An aspartate sits partway along a strand of this target, a BrnT family toxin from Actinomycetota, with more acidic residues close behind it. The other side of the site, in and around a helix, is rich in lysine and arginine, so the antibody Fv facing it meets both kinds of charge.

The target sequence: MEIHSSALKHGVAVEDIEHAVRNAMVTDELDDDLRLYVGATRSASLLEVIVVVRGGKRSELAIHAKPMRKKYRRLLAGG

The starting antibody: VH: EVQLVESGGGLIQPGGSLRLSCVVSGFTFSLTGMSWIRQAPGKGLEWVSVIASNGRTGYADSVKGRFTISRDSSQNTLYLQMNSLRAEDTAVYYCARGPSYFRAWGQGTLVTVSS VL: DIQMTQSPSPLSASVGDRVTITCQASQDVGDNLNWYQQKPGKAPKLLIHDTTSLQAGVPSRFSGSGSGTDFTFTISSLQPEDIATYYCQQDFDDTWTFGGGTKVEIK

Structure prediction before any mutation:
């Protein structure tokens, strides 16, 4: 997975973005070849990561990462 | 060319059960959250239920305990099992793509609960 | 639940008019506000998500603005095909509520 500089503007470390995507708890397929991952950082805080999907799983590019919004809370129930 | 096609609606007596189906194509179903939204005749829209890509579910309070959302990813089909139906459940039921803002909708299937 | 109040309802306007619909949330929803169009006998269609983001294929005459509790949906020049009911919807928390709808009519 590649990390675009735009994904770093909220101060999230590259390793935390990779951890959240690798261990994603929720995914969603958005329009325009974008995929949402909701997952935890290495310190258990929750992220939304947006990834450009480029013809299968090679060449994926993370373009946005930010703290998870409240709207996904119900879909993480059990924690 | 996203397509969502609902079926299984009909006329049922109060206390009865129906299962709605939504067959989907044009997106990766197993990686996508799905919702059911309903609209009573002449009324506005009401969210009913969600299933996330991880299989976790959520329900509106008005249907909790009576309705069960599920999916079969091998058949690209979303389900809504509706039990203990009431007159206030009468509505057109839409399946929609998204666990949050609803990016694509089926044309709906009518459920009428009447004695 | 977060209550969503739309106004006006209904709304009559002429072709070419600027149409403005407002949506007020009972509490701060940030930018988690979406707009849908529903034509008679049809399913709703997403027009705008996250307050301002136009869905692909949606004409540029549609726009959204606002934040927090007060949101505006605008049609810059009303066309005959824009006759529909418009709904706002919040997805800020884990209850996804819609406004009551605004029916837009010509004349």
């Amino acid at each position: 997975m590649e990390i675009h500089s735009s994904a770093l503007k909220h101060g999230v470390a590259v390793e935390d973005i990779e951890h959240a995507v690798r261990n994603a708890m929720v995914t969603d397929e958005l329009d325009d070849d974008l995929r949402l991952y909701v997952g935890a950082t290495r310190s258990a805080s929750l992220l939304e990561v947006i990834v450009v999907v480029r013809g299968g799983k090679r060449s994926e590019l993370a373009i946005h990462a930010k703290p998870m919004r409240k709207k996904y809370r119900r879909l993480l129930a059990g924690g | 060319e996203v397509q969502l096609v609902e079926s299984g609606g009909g006329l049922i007596q109060p206390g009865g059960s129906l299962r709605l189906s939504c067959v989907v194509s044009g997106f990766t179903f197993s990686l996508t959250g799905m919702s059911w939204i309903r609209q009573a005749p002449g009324k506005g829209l009401e969210w009913v239920s969600v299933i996330a890509s991880n299989g976790r579910t959520g329900y509106a309070d008005s249907v909790k305990g009576r309705f069960t959302i599920s999916r079969d990813s091998s058949q690209n089909t979303l389900y809504l099992q509706m039990n203990s139906l009431r007159a206030e459940d009468t509505a057109v039921y839409y399946c929609a793509r998204g666990p949050s803002y609803f990016r694509a909708w089926g044309q709906g299937t009518l459920v009428t609960v009447s004695s | 639940d977060i209550q969503m109040t739309q106004s006006p309802s209904p709304l009559s306007a002429s072709v070419g008019d600027r149409v403005t619909i407002t949506c007020q949330a009972s509490q701060d929803v940030g930018d988690n506000l979406n707009w849908y169009q529903q034509k008679p006998g049809k399913a709703p269609k997403l027009l705008i998500h996250d307050t301002t983001s136009l869905q692909a294929g949606v004409p540029s005459r549609f726009s959204g603005s606002g934040s927090g509790t007060d949101f505006t949906f605008t049609i810059s020049s009303l066309q005959p095909e824009d006759i529909a009911t418009y709904y706002c919807q919040q997805d800020f928390d884990d209850t996804w509520t819609f406004g009551g709808g605004t029916k837009v009519e010509i004349k």

All structures and binding outcomes here are computed predictions; none has been measured. Numbering runs sequentially along each chain, with no antibody scheme. Antibody residues are marked heavy-chain or light-chain, and unmarked residues are the target's. Each trial modifies the reference, the best design so far.

Do heavy-chain G58L and Y101H, with light-chain N32H and D91G, loosen the predicted hold? Heavy-chain Gly58 grazes Arg74, and heavy-chain Tyr101 grazes Leu30 and Lys71. Light-chain Asn32 hydrogen-bonds to Arg69, and light-chain Asp91 forms a salt bridge with Lys71. Yes, the predicted hold is reduced. The leucine reaches Arg74 and Leu75, and the light-chain histidine keeps the Arg69 bond, but glycine cannot pair with Lys71's charge, a plausible cost.

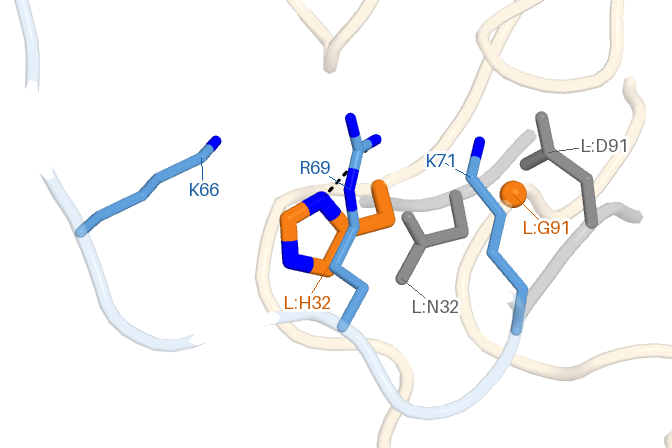
Light-chain N32H and D91G near the target's Lys66, Arg69 and Lys71, with old side chains gray, new ones orange and target residues blue. These views use one predicted model apiece and draw its polar contacts as dashes; a bond that most other predictions lack is treated as absent in the text.

Does the heavy-chain G33L and G58K variant enhance modelled binding? Heavy-chain Gly33 bonds to Asp28 through its backbone, while heavy-chain Gly58 skims Arg74. No, it is about unaltered, and the reference stays. The leucine keeps the backbone bond and leans on Asp28 and Tyr72, and the lysine lies against Arg74. Contacts lost elsewhere may offset these gains.

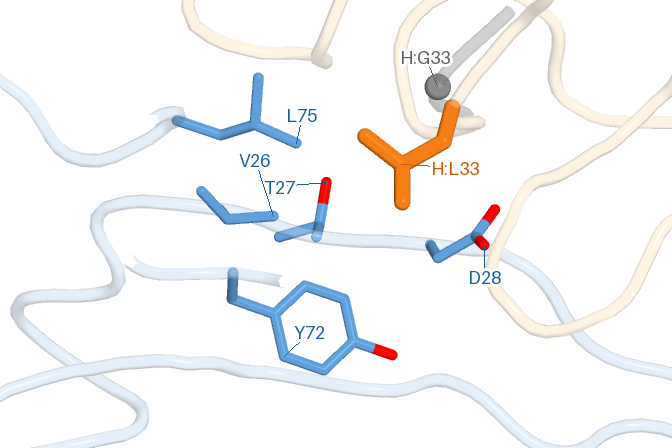
Heavy-chain G33L beside the target's Asp28, Tyr72 and Leu75.

Are heavy-chain T28H and G33H likely to gain or lose affinity? Heavy-chain Thr28 hydrogen-bonds to Glu29, and heavy-chain Gly33 to Asp28. A large loss is likely. The first histidine only rests against Glu29, while the second settles among Val26, Asp28 and Leu75. Heavy-chain Leu31 loses its backbone bonds to the strand, suggesting a displaced loop. Since leucine was tolerated at heavy-chain 33, bulk alone seems an incomplete explanation.

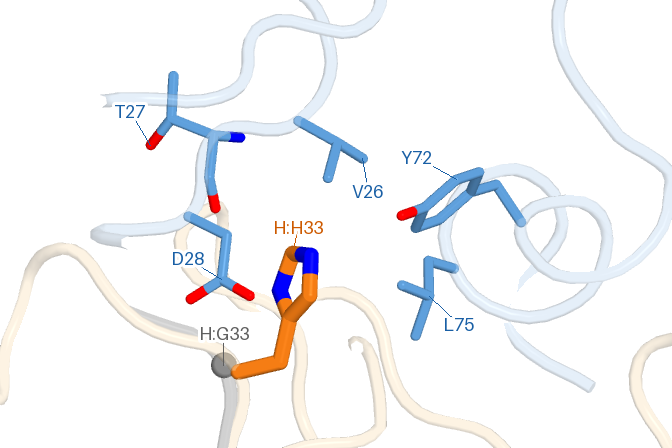
Heavy-chain G33H among the target's Val26, Asp28 and Leu75.

Is heavy-chain T32S expected to increase affinity? This CDR-H1 threonine lightly brushes Thr27, Asp28 and Glu29. Yes, an increase is expected, and the variant becomes the reference. Serine brushes the same residues, so the contacts do not explain the gain. Dropping a methyl group may let the loop settle more easily.

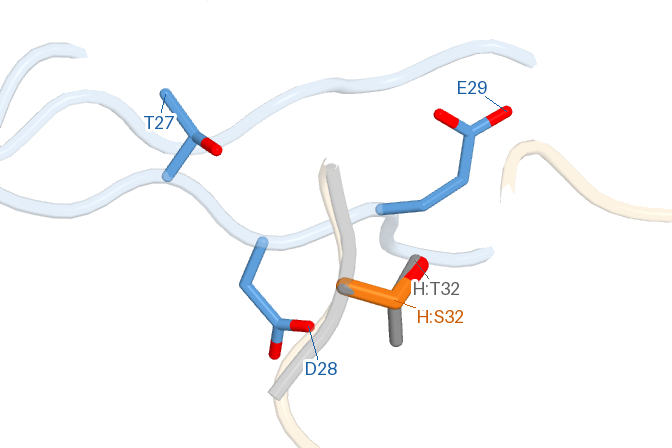
Heavy-chain T32S beside the target's Thr27, Asp28 and Glu29.

Do heavy-chain L31F, R56L, R97D and R103N weaken or strengthen the predicted grip? Heavy-chain Leu31 binds the strand through its backbone, and heavy-chain Arg56 lies along Leu75 and Leu76. Heavy-chain Arg97 and Arg103 form salt bridges with Asp31 and Asp28, respectively. They weaken it greatly, and no reliable binding arrangement emerges. Stripping positive charge from opposite an acidic strand, and adding an acid, is the likeliest cause.

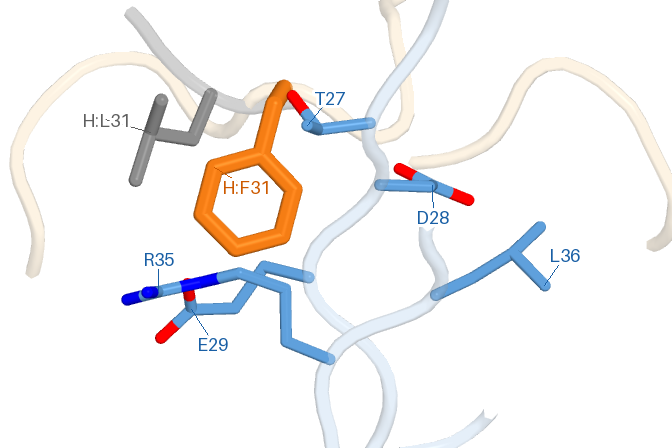
Heavy-chain L31F, laid onto the earlier design's pose, near the target's Thr27, Asp28, Glu29 and Arg35.

Do heavy-chain Y59H and S100D, with light-chain D94R and T95R, reduce the modelled hold? Heavy-chain Ser100 hydrogen-bonds to Lys71 and touches Tyr72. Light-chain Asp94 pairs with Arg74, which heavy-chain Tyr59 and light-chain Thr95 just reach. Yes, the modelled hold falls sharply, leaving the antibody's placement uncertain. The new arginines would face a basic helix, so repulsion is a reasonable guess.

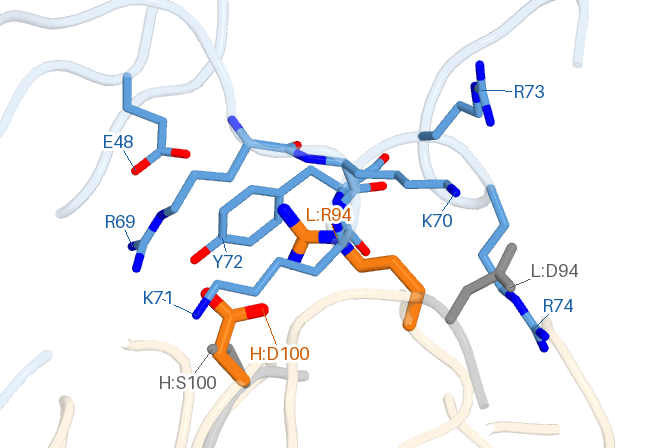
Light-chain D94R and heavy-chain S100D, laid onto the earlier design's pose, near the target's Lys71, Tyr72 and Arg74.

Does heavy-chain G58A enhance predicted binding? The CDR-H2 glycine makes only glancing contact with Arg74. No, it is essentially unaltered, and glycine stays. Alanine sits against Arg74, but a little extra contact here apparently buys nothing.

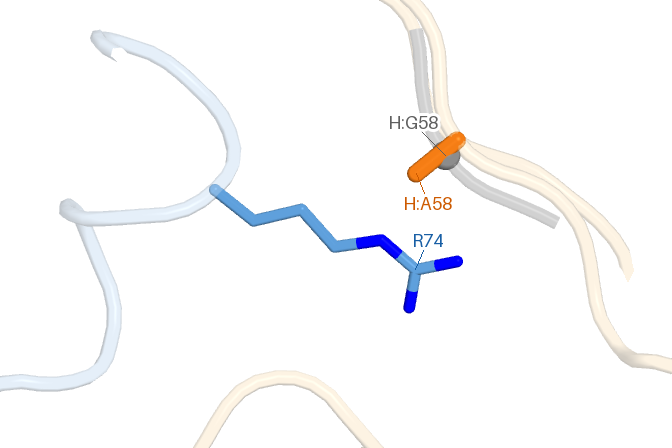
Heavy-chain G58A next to the target's Arg74.

Is the pairing of heavy-chain S100N and light-chain W96L likely to gain or lose affinity? The serine bonds to Lys71, and the tryptophan lies against Arg74. It is likely to gain, and both substitutions enter the reference. Asparagine now hydrogen-bonds to Arg74, as does the backbone of heavy-chain Pro99, while leucine keeps touching that arginine. The smaller side chain may give Arg74 room to reach CDR-H3, though neither substitution can be credited alone.

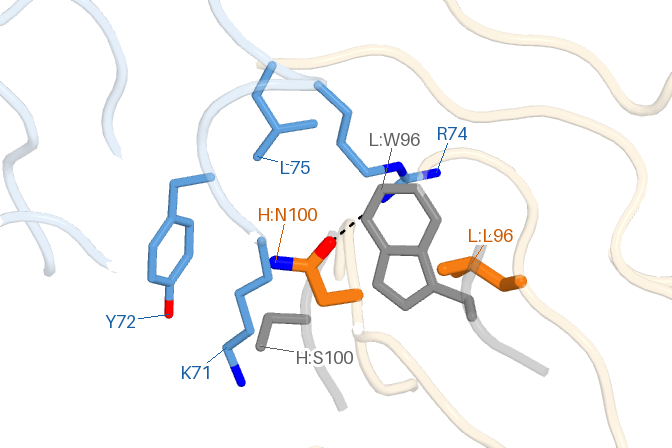
Heavy-chain S100N and light-chain W96L around the target's Lys71, Tyr72, Arg74 and Leu75.

Is light-chain N32Y expected to increase affinity? In the current reference this CDR-L1 asparagine only skims Arg69 and Lys71. No, a large decrease is expected. Tyrosine bonds to Lys66 and presses against Arg69, but heavy-chain Pro99 loses its bond to Arg74. The ring seems to shift the whole antibody, and the earlier histidine here was also part of a setback.

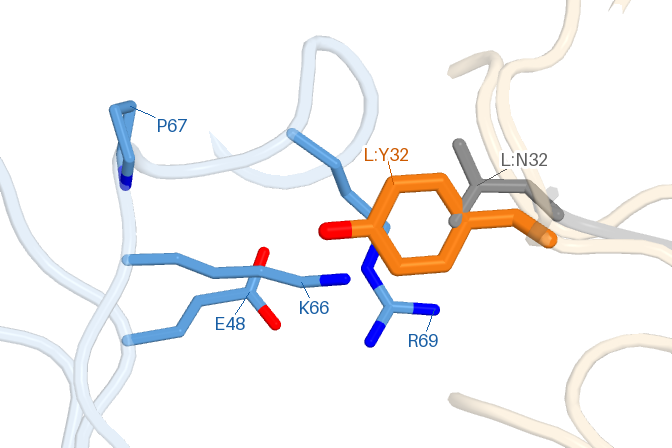
Light-chain N32Y near the target's Lys66 and Arg69, with the old binder laid onto the new pose.

Does light-chain Q55H weaken or strengthen the computed grip? This CDR-L2 glutamine hydrogen-bonds to Asp31. Neither, the computed grip is about the same, so glutamine stays. Histidine also bonds to Asp31, suggesting that either donor will serve.

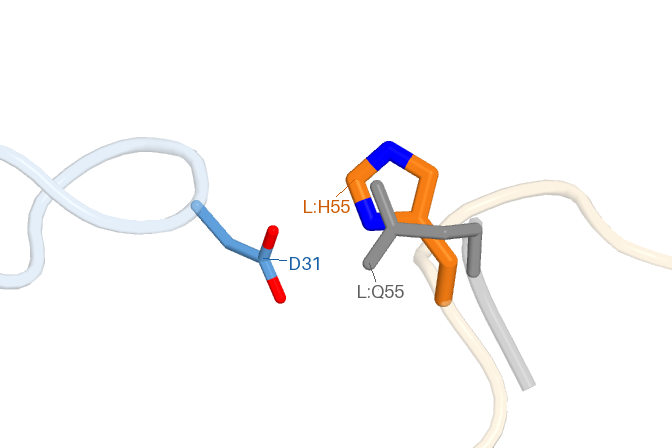
Light-chain Q55H facing the target's Asp31.

Do heavy-chain S53H and N100S loosen the predicted hold? The CDR-H2 serine bonds to both the backbone and side chain of Thr27, and the asparagine bonds to Arg74. Yes, the predicted hold drops steeply, with no dependable model of the complex. Earlier references managed with serine at heavy-chain 100, so suspicion falls on the histidine, probably too big for the snug spot beside Thr27.

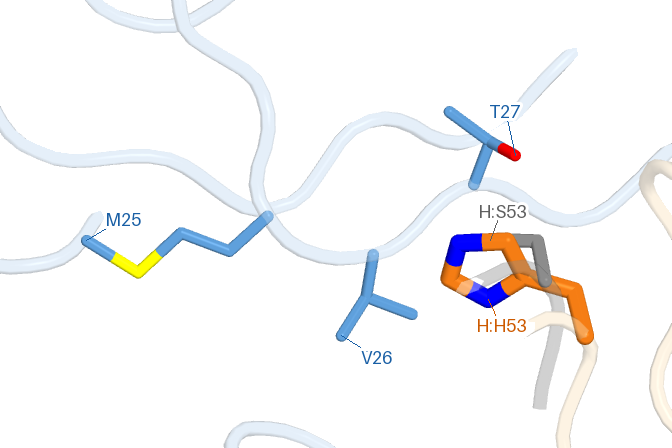
Heavy-chain S53H beside the target's Met25, Val26 and Thr27.

Does combining heavy-chain S32T, A52G and N100G with light-chain L96W enhance modelled binding? Heavy-chain Ser32 brushes Asp28 and Glu29, heavy-chain Ala52 touches Leu75, and heavy-chain Asn100 and light-chain Leu96 engage Arg74. No, it reduces modelled binding. The threonine changes no contacts of note, but the glycines give up the Arg74 bond and most of the Leu75 contact, and tryptophan merely grazes Lys71. Undoing the earlier gains probably accounts for much of this.

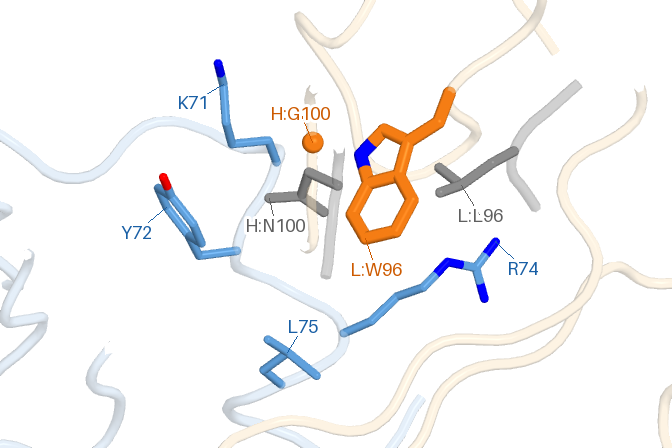
Heavy-chain N100G and light-chain L96W near the target's Lys71, Arg74 and Leu75.

Is heavy-chain L31A likely to gain or lose affinity? The leucine bonds through its backbone to Thr27 and Asp28 and rests against Arg35. Likely neither; affinity probably holds, and the reference is unchanged. Alanine preserves all these contacts, implying that the backbone does most of the work.

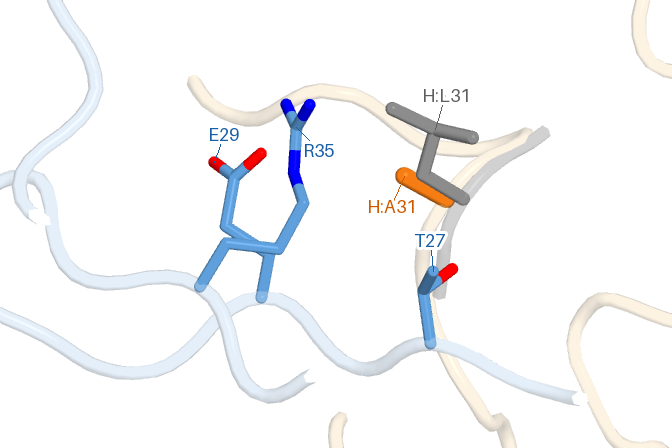
Heavy-chain L31A near the target's Thr27, Glu29 and Arg35.

Is heavy-chain S53K, with light-chain D91I, D94S and L96A, expected to increase affinity? Heavy-chain Ser53 bonds to Thr27, light-chain Asp91 pairs with Lys71, and light-chain Asp94 and Leu96 contact Arg74. No, a large decrease is expected, and the antibody finds no convincing position. Crowding at Thr27 and the missing partner for Lys71 both echo earlier setbacks, and either could be responsible.

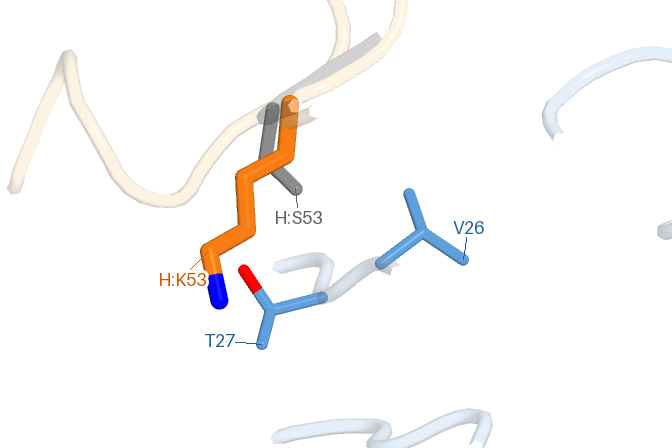
Heavy-chain S53K, laid onto the earlier design's pose, beside the target's Val26 and Thr27.

Does heavy-chain R97K, with light-chain N32S, D93S and D94V, weaken or strengthen the predicted grip? The arginine pairs with Asp31 and bonds to the backbone of Glu29 and Leu30. Light-chain Asn32 skims Arg69 and Lys71, light-chain Asp93 skims Arg74, and light-chain Asp94 holds Arg74 through a backbone bond. They strengthen it, and this becomes the reference. Lysine keeps the salt bridge and nestles against Glu29, which heavy-chain Leu31 and Ser32 now also touch. The serines make only faint contact, and valine retains the backbone bond, so neither acid appears essential. A closer fit around Glu29 may help, but the credit belongs to the group.

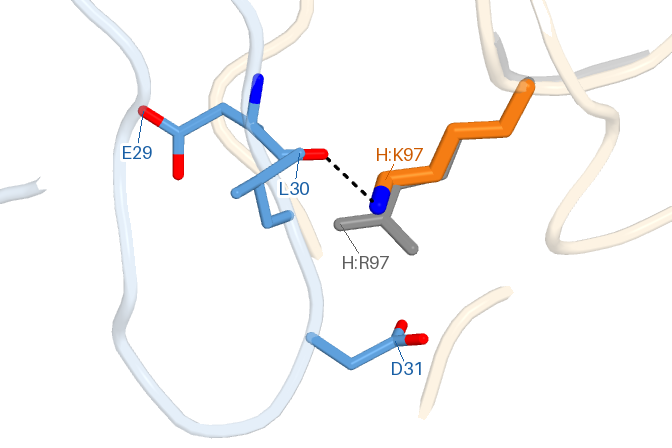
Heavy-chain R97K beside the target's Glu29, Leu30 and Asp31.

Does heavy-chain G98Y reduce the computed hold? This CDR-H3 glycine lies just within reach of Asp28. Yes, the computed hold is much reduced. Tyrosine wedges against Asp28 and Leu30 and bonds to Tyr72, while heavy-chain Leu31 loses contact with Glu29 and Arg35. The ring probably disturbs the fit along the strand.

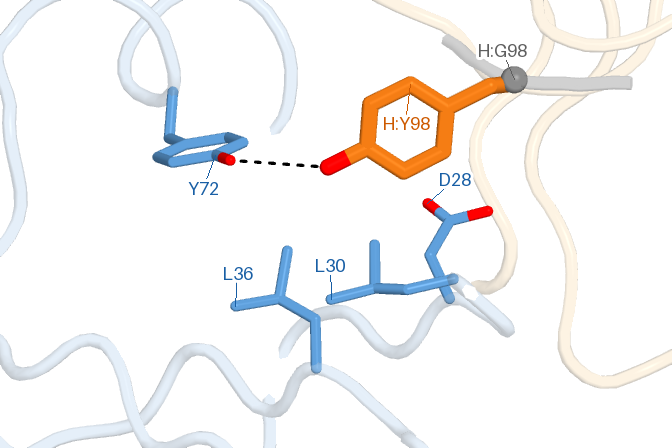
Heavy-chain G98Y among the target's Asp28, Leu30 and Tyr72.

The best design overall carries heavy-chain T32S, R97K and S100N with light-chain N32S, D93S, D94V and W96L. It is predicted to bind far better than the start, with a confidently modelled interface.

Its sequence: VH: EVQLVESGGGLIQPGGSLRLSCVVSGFTFSLSGMSWIRQAPGKGLEWVSVIASNGRTGYADSVKGRFTISRDSSQNTLYLQMNSLRAEDTAVYYCAKGPNYFRAWGQGTLVTVSS VL: DIQMTQSPSPLSASVGDRVTITCQASQDVGDSLNWYQQKPGKAPKLLIHDTTSLQAGVPSRFSGSGSGTDFTFTISSLQPEDIATYYCQQDFSVTLTFGGGTKVEIK

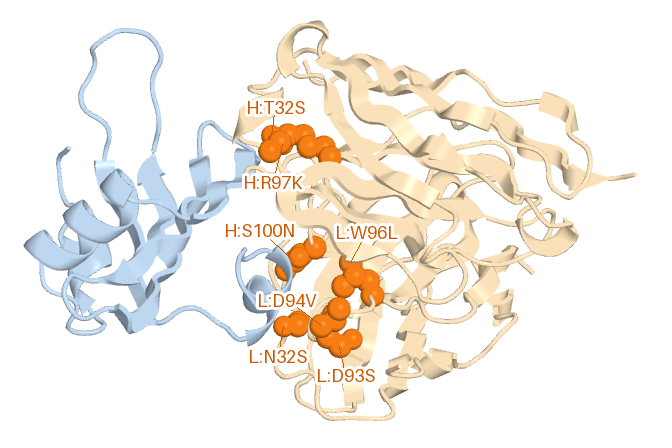
The whole final complex, target pale blue and binder pale orange, with side chains that differ from the start as orange spheres.

Along the acidic strand, the predictions favor positive side chains at heavy-chain 97 and 103, facing Asp31 and Asp28, and a hydrogen-bond donor at light-chain 55. They favor intact backbone bonds from heavy-chain 31 and 33, serine at heavy-chain 32 and 53, and glycine at heavy-chain 98.

On the basic side, they favor aspartates at light-chain 31, 50 and 91 to meet Arg69 and Lys71. Arg74 is best served by heavy-chain Asn100 together with light-chain Leu96, plus backbone bonds from heavy-chain 99 and light-chain 94, while heavy-chain Ala52 and Arg56 cover Leu75.

The clearest things to avoid are tyrosines at light-chain 32 and heavy-chain 98, which add contacts yet lower predicted affinity. Combined substitutions also argue against bulk at heavy-chain 53 and against placing like charge opposite either side of the site.